The target is acetaldehyde dehydrogenase from Actinomycetes.

Target sequence: MTSVPIVASISRVVPVPYAEIVASISSKSAGPGARANIDEYTETTSHAIETVGGARRGKAIIILNPADPPMIMRDTVLALVDDPGGVRRDEIVASITAMVGDVSSYVPGYRLKQQVQFAEIPADSPVHTLTDGAHATHQVTVFLEVEGAAHYLPAYAGNLDIMTSAAVRAGEELAR

Starting binder sequence: DNYSGLSAEMILRIRQLLVNQGILKDGASFTATPDDDDDGGTNVTVEFYDDDDDRPVIVYIYLN

Predicted structure:
């Protein structure tokens, strides 16, 4: 949910028929019973991608990764957007960059890992099945990380509280 | 790539997720198996070998 505002930063510019957030979480961070809550996290985050993020359809994906040393917290936001001709690319990228700055004010170390990708969706791409019939022209991919933090299920800094705070903050920003 | 019970579309999506997250090297092979008792979501176990390690890396993907 920390990256739900990134979906909102896109949807405030163009329609977003589908968005997903992929979060990698170290399996070493899972305390007893913590893994039983993964489905609750993915359902809650998928709902927030739609209701707070403004995507027509949202999915949250959790990847448990046993990397050693533990990976830093990483999210990938993938948004399928309706931007015929790609004419709003610069506006979308600027909106994302601004939102990353806003999130960093309450999630220290939150940053873009690399430049935002903006690519036309090929006609034969399997991602077209994700929009459930809605028109989408381009794929926007945003790579995010939190410097100096490892993302651990549910032990990391009250994970749910951070994710919930980000969703509430994004809702407040969008309501202004 | 060895795939059991998953569509080609799902396999391409899984590859994209793993590569984008830096978990799987581009072009590397993996095996993906869907979990058999899931009520309505798709959980996938992914197995691959990292470089010269003879033990597989196992990653769990939770898709709700």
């Amino acid at each position: 949910m920390t990256s739900v505002p990134i979906v909102a930063s896109i949807s405030r510019v163009v329609p977003v028929p589908y968005a997903e957030i992929v979060a990698s979480i170290s399996s070493k961070s899972a305390g007893p019973g913590a893994r039983a809550n993964i489905d609750e996290y993915t359902e809650t985050t998928s709902h927030a991608i739609e209701t707070v993020g403004g995507a027509r359809r949202g999915k949250a994906i959790i990847i448990l990764n046993p990397a050693d040393p533990p990976m830093i917290m990483r999210d990938t936001v993938l948004a399928l957007v309706d931007d015929p001709g790609g004419v709003r690319r610069d506006e979308i990228v600027a909106s994302i960059t601004a939102m990353v700055g806003d999130v960093s004010s309450y999630v220290p170390g939150y940053r873009l890992k690399q430049q935002v990708q903006f690519a036309e969706i090929p006609a034969d791409s399997p991602v077209h099945t994700l929009t459930d019939g809605a028109h989408a022209t381009h794929q926007v991919t945003v790579f995010l990380e939190v410097e100096g933090a490892a993302h651990y299920l549910p032990a990391y800094a009250g994970n749910l509280d951070i994710m919930t705070s980000a969703a509430v903050r994004a809702g407040e920003e969008l309501a202004r | 790539d060895n795939y059991s019970g998953l569509s080609a579309e799902m396999i391409l999506r899984i590859r994209q997720l793993l590569v984008n997250q830096g978990i799987l090297k581009d072009g590397a092979s993996f095996t993906a198996t869907p979990d058999d008792d899931d009520d309505g979501g798709t959980n996938v176990t992914v197995e691959f070998y990292d470089d010269d390690d003879d033990r597989p890396v196992i990653v769990y993907i939770y898709l709700n």

All structures and binding effects described here are predicted by computation, and none is measured in a laboratory.

The first trial applies R13V+Q16W+L18P+Q21E to the binder's first helix. R13 forms a salt bridge with target E20 and touches target L130, while Q21 hydrogen-bonds to target S24, R74 and T76. Q16 has no lasting contact, and L18 only grazes target I63. Predicted affinity decreases sharply, and no reliable binding position emerges. Lost polar contacts and a helix-disrupting proline are both plausible causes, but their effects cannot be separated.

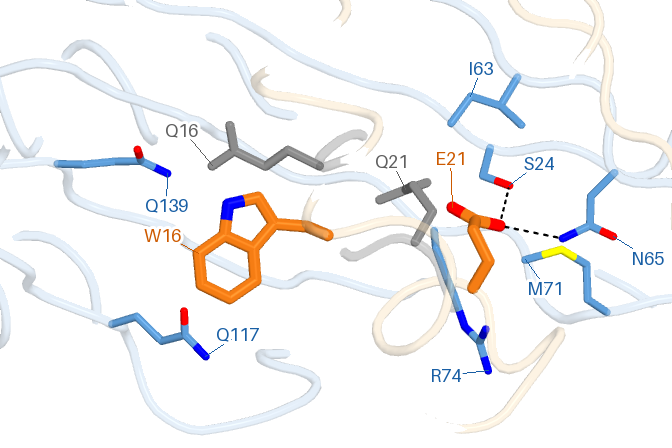
Q21E and Q16W are shown with target residues including S24 and R74, with old side chains in gray, new ones in orange and the target in blue. These views use one predicted model apiece and draw its polar contacts as dashes; a bond that most other predictions lack is treated as absent in the text.

Trial 2 makes Y62F in the binder's third strand, where Y62 rests against target I38 and L64 and pairs its backbone with target I62. The modelled interaction is essentially unchanged. F62 keeps these contacts and adds packing with target R35 and I62, suggesting that the hydroxyl is dispensable. The starting design remains the parent, the best design so far and the basis for the next trial.

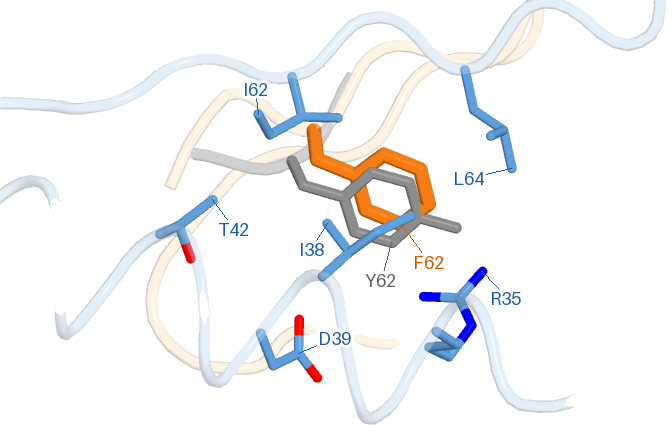
Y62F is shown with target R35, I38, I62 and L64.

Trial 3 tests L17R at a helix position that leans on target I61. Predicted affinity increases, and this variant becomes the parent. R17 still touches I61, reaches target V22 and forms a salt bridge with target E20. Arginine probably suits the spot because its hydrocarbon stem can pack while its charged tip finds the acid.

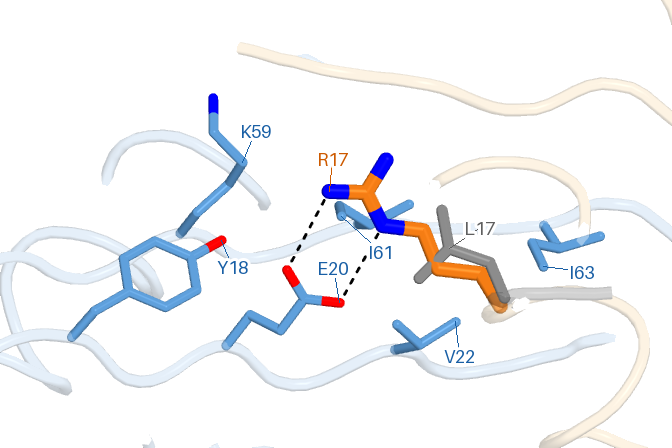
L17R is shown with target E20, V22 and I61.

Trial 4 combines R17L+N20G+I58F+Y62E. Besides R17 and Y62, whose contacts are described above, it replaces N20, which lies against target T76 and F143, and I58, which brushes target L64 and P66. The modelled interaction gets much weaker, with no dependable placement of the binder. Undoing the salt bridge, putting flexible glycine in a helix and bringing a charge to a hydrophobic patch could each contribute.

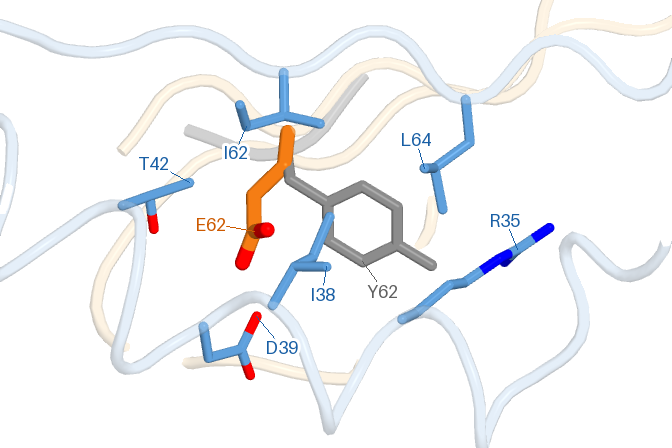
Y62E is shown with target I38, I62 and L64.

In trial 5, G41H adds a side chain to a binder loop position with no consistent target contact. Predicted affinity holds about level, and the parent stays. H41 only skims target E43, apparently too lightly to matter.

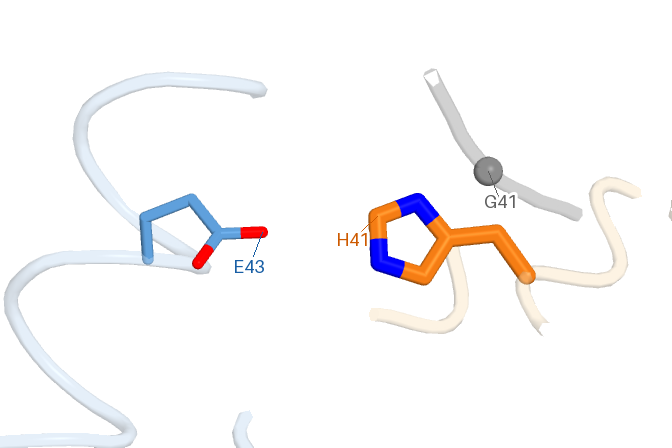
G41H is shown beside target E43.

Trial 6 makes N20Y, enlarging the helix residue that meets target T76 and F143. Predicted affinity decreases. Y20 keeps both neighbors, touches target T141 and hydrogen-bonds to target Q139. Elsewhere, however, binder I23 loses target N65 and binder N64 loses target T42. The ring may shift the binder enough to outweigh its local gains.

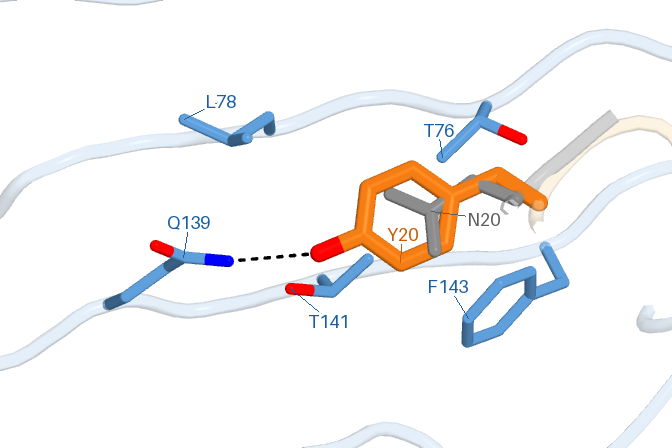
N20Y is shown with target T76, Q139, T141 and F143.

Trial 7 returns to Y62F, now in the parent carrying R17, where the tyrosine still touches target I38 and L64. Again the modelled interaction scarcely changes, and the substitution is not kept. F62 preserves the backbone pairing and adds packing with target R35 and I62, so the two rings appear interchangeable.

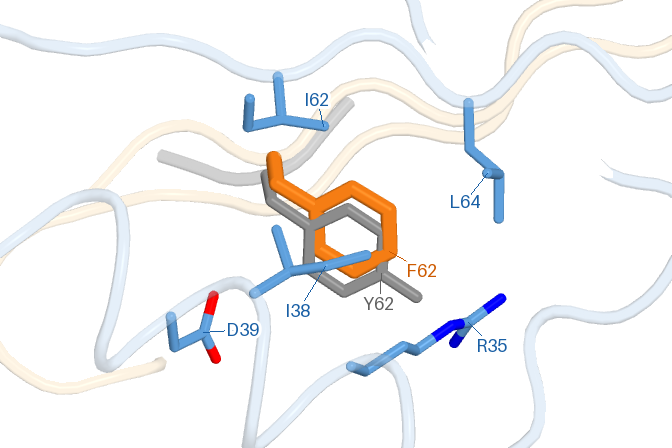
Y62F is shown with target R35, I38, I62 and L64.

Trial 8 introduces R17S+G22E+Y62F+L63M. In the parent, R17 bridges to target E20 and touches target V22 and I61, while G22 has no regular partner. Y62 sits on target I38 and L64, and L63 on target I61. Predicted affinity increases greatly, and all four substitutions pass into the new parent.

S17 touches only target V22, and E22 forms a salt bridge with target K113. F62 meets target R35 and I38, and M63 stays on target I61. Further along the helix, binder E9 gains a salt bridge with target R57, and binder L12 reaches target P126. The helix may be settling into a better position, though no single substitution can take the credit. Y62F alone has made little difference, and the salt bridge from position 17 is evidently not essential in this combination.

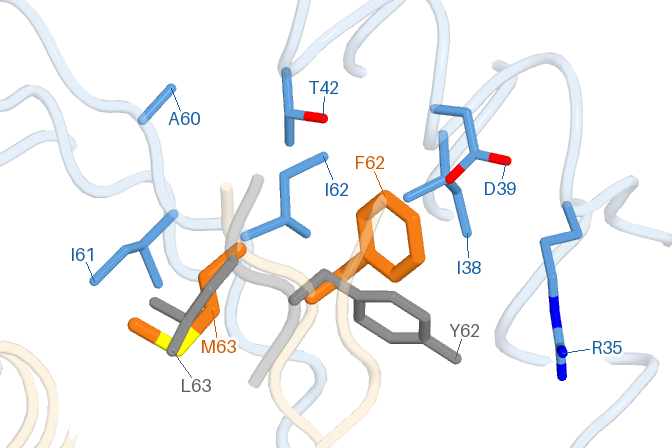
Y62F and L63M are shown with target R35, I38, I61 and I62.

Trial 9 tests E9F, replacing the glutamate that pairs with target R57 and touches target L130. The modelled interaction gets far weaker. F9 packs against target P126, V127 and L130, but the salt bridge is gone and binder L12 loses V127 and L130. The ring seems to give up a charge pair only to occupy a surface that L12 already covers.

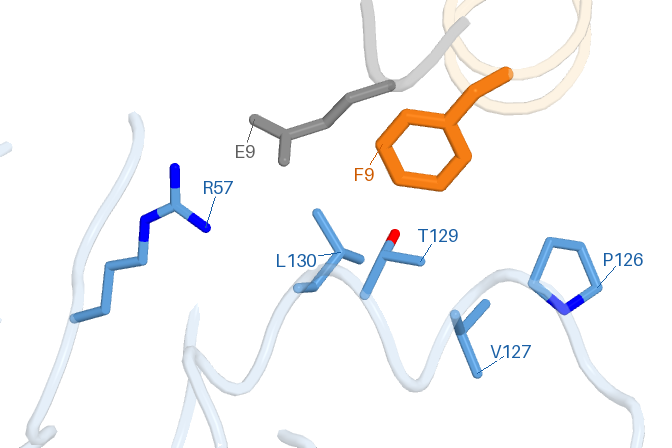
E9F is shown with target R57, P126, V127 and L130.

Trial 10 tries G41H in the current parent, whose G41 has no stable contact with the target. There is no appreciable change in predicted affinity, and the glycine stays. H41 finds no partner either, consistent with a position outside the interface.

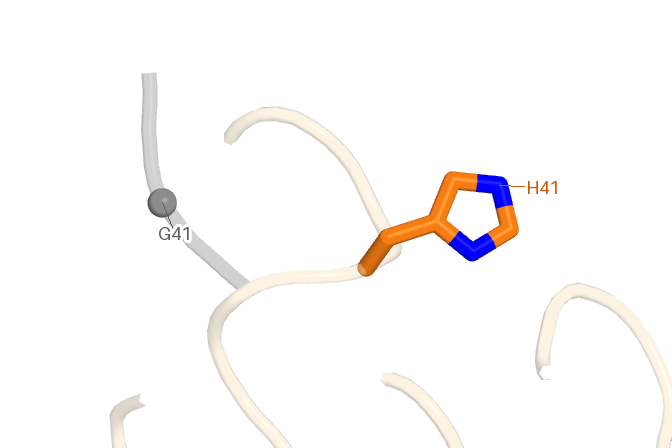
G41H is shown with the old binder overlaid on the new pose and no target residue near enough to draw.

Trial 11 combines R13K+I23E+D35L+F62R. R13 hydrogen-bonds to target Y18 and bridges to target E20, and D35 pairs with target R35. I23 touches target I63, while F62 lies against target R35 and I38. Predicted affinity falls steeply, and the complex cannot be modelled with confidence. Two hydrophobic residues become charged and an acid that formed a salt bridge disappears, any of which might hurt. The cost of lysine at position 13 cannot be read from this mixture.

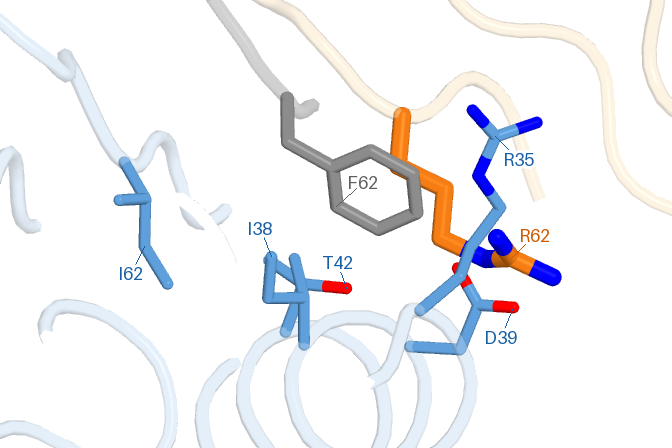
F62R is shown near target R35, I38 and I62, with the variant overlaid on the parent's pose.

Trial 12 makes D53K, reversing the charge of a binder loop residue that has no persistent target contact. The modelled interaction gets stronger, and K53 is carried forward. It forms a salt bridge with target D68, which binder R55 also engages. An attraction probably replaces an unfavorable acid near that negative charge.

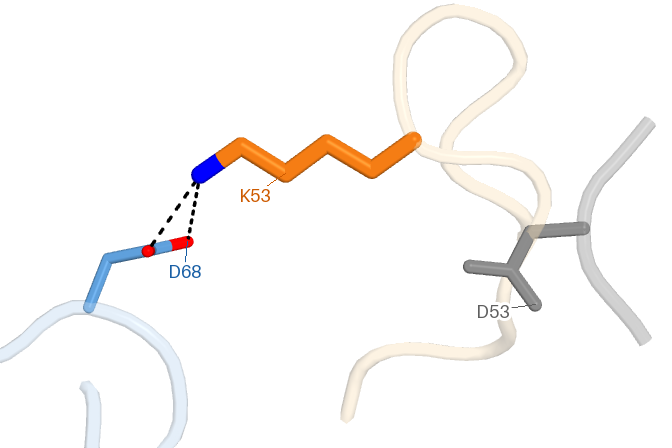
D53K is shown with target D68, with the old binder overlaid on the new pose.

Trial 13 applies R13M+K53M+R55I+F62V. R13 binds target Y18 and E20 in the model, K53 and R55 both pair with target D68, and F62 covers target I38, I62 and L64. A large decrease in predicted affinity follows. M13 retains only packing with target K59 and L130, while M53 and I55 lose touch with the target. V62 keeps the backbone pairing but packs only against target I38 and T42. Lost charge pairs and the missing ring are likely contributors, in unknown proportions.

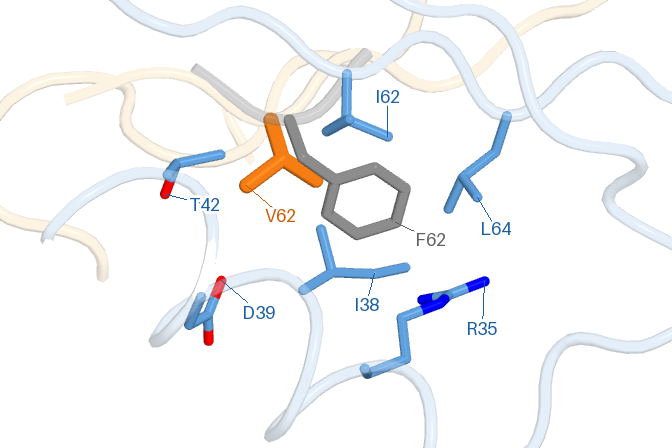
F62V is shown with target I38, T42, I62 and L64.

In trial 14, I23Y replaces the loop residue just after the binder's helix, which rests on target I63. The modelled interaction gets weaker. Y23 keeps I63, touches target N65 and hydrogen-bonds to target S24. However, binder Q21 loses its hydrogen bonds to the backbone of target V22 and R74, and binder K53 separates from target D68. Making room for the ring may disturb these more useful contacts.

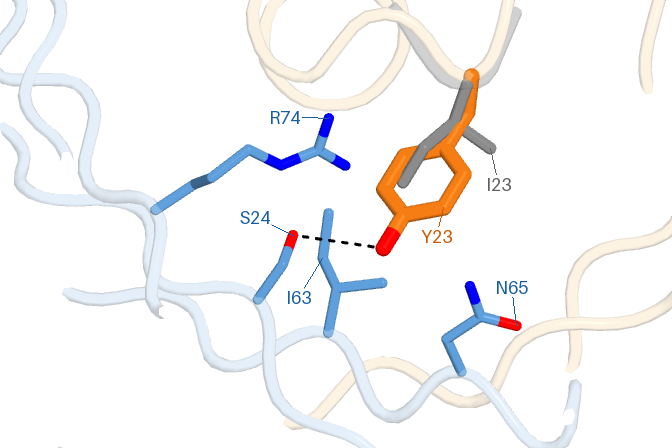
I23Y is shown with target S24, I63 and N65.

Trial 15 tests S17V, where the serine touches target V22. Predicted affinity drops substantially. V17 adds packing with target I61 and I63, yet binder E9 loses target R57 and L130, and binder L12 loses target V127. Size alone is an unlikely explanation, since arginine improves on leucine in an earlier parent. Valine branches close to the backbone and is poorly suited to helices, so it may alter how this one sits.

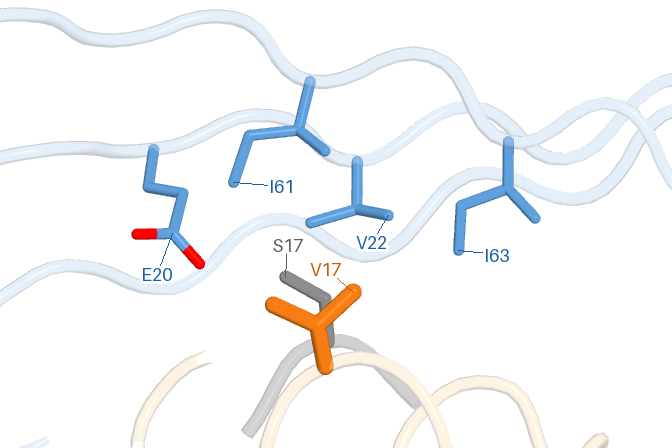
S17V is shown with target V22, I61 and I63.

Trial 16 makes Q21W. The glutamine hydrogen-bonds to target T76 and to the backbone of target V22 and R74. The modelled interaction becomes markedly weaker. W21 keeps a bond to T76 and packs against target R74, K113 and F143, but the backbone bonds vanish, as do the salt bridges from binder E22 and K53. A bulky ring apparently cannot replace an amide that both donates and accepts hydrogen bonds.

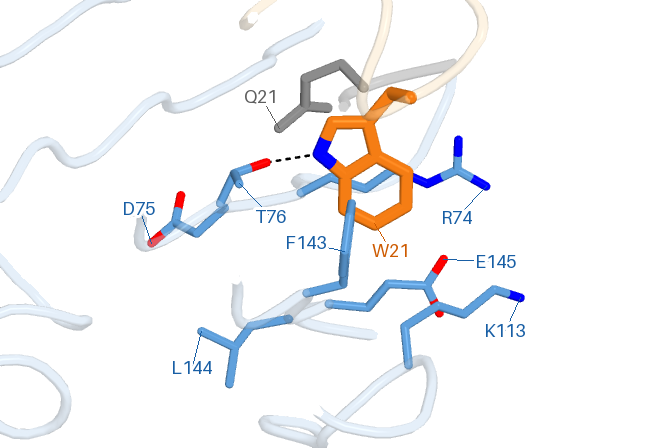
Q21W is shown with target R74, T76, K113 and F143.

The best design overall comes from trial 12. It differs from the start by L17S+G22E+D53K+Y62F+L63M, and its predicted affinity is much higher, with a confidently modelled interface.

Final binder sequence: DNYSGLSAEMILRIRQSLVNQEILKDGASFTATPDDDDDGGTNVTVEFYDDDKDRPVIVYIFMN

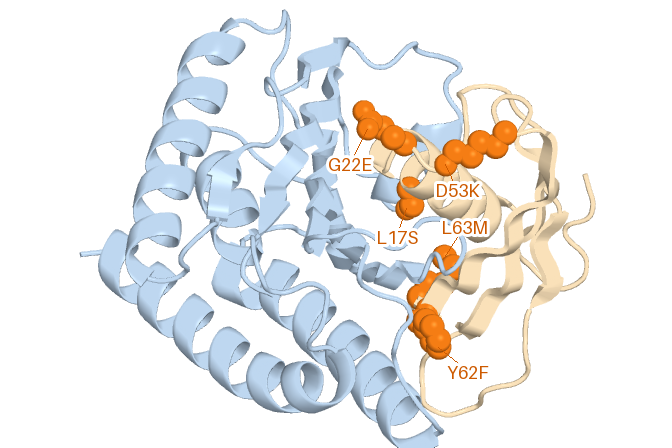
The final complex is shown with the target in pale blue, the binder in pale orange and the side chains that differ from the start as orange spheres.

Against this target, the predictions favor a helix held by well-placed polar side chains. Single substitutions support glutamate at binder position 9 for target R57, glutamine at 21 for the target backbone and T76, serine over valine at 17, and asparagine over tyrosine at 20. The best model also pairs binder R13 with target E20 and binder E22 with target K113, and packs binder L12 against target P126, V127 and L130, though these roles are not tested individually.

Beyond the helix, the predictions favor isoleucine over tyrosine at binder position 23 and a positive charge at 53, alongside binder R55, facing target D68. Binder positions 60 and 62 pair their backbones with the target's strand. Either tyrosine or phenylalanine serves at 62, and leucine or methionine at 63 packs against target I61. Position 41 offers little.

The substitutions to avoid are large aromatics at binder positions 9, 20, 21 and 23, and valine at 17. Removing salt bridges or putting charges on hydrophobic patches also looks risky, though much of that evidence comes from combined substitutions. Extra contacts at one position repeatedly accompany lower predicted affinity when established contacts are lost elsewhere.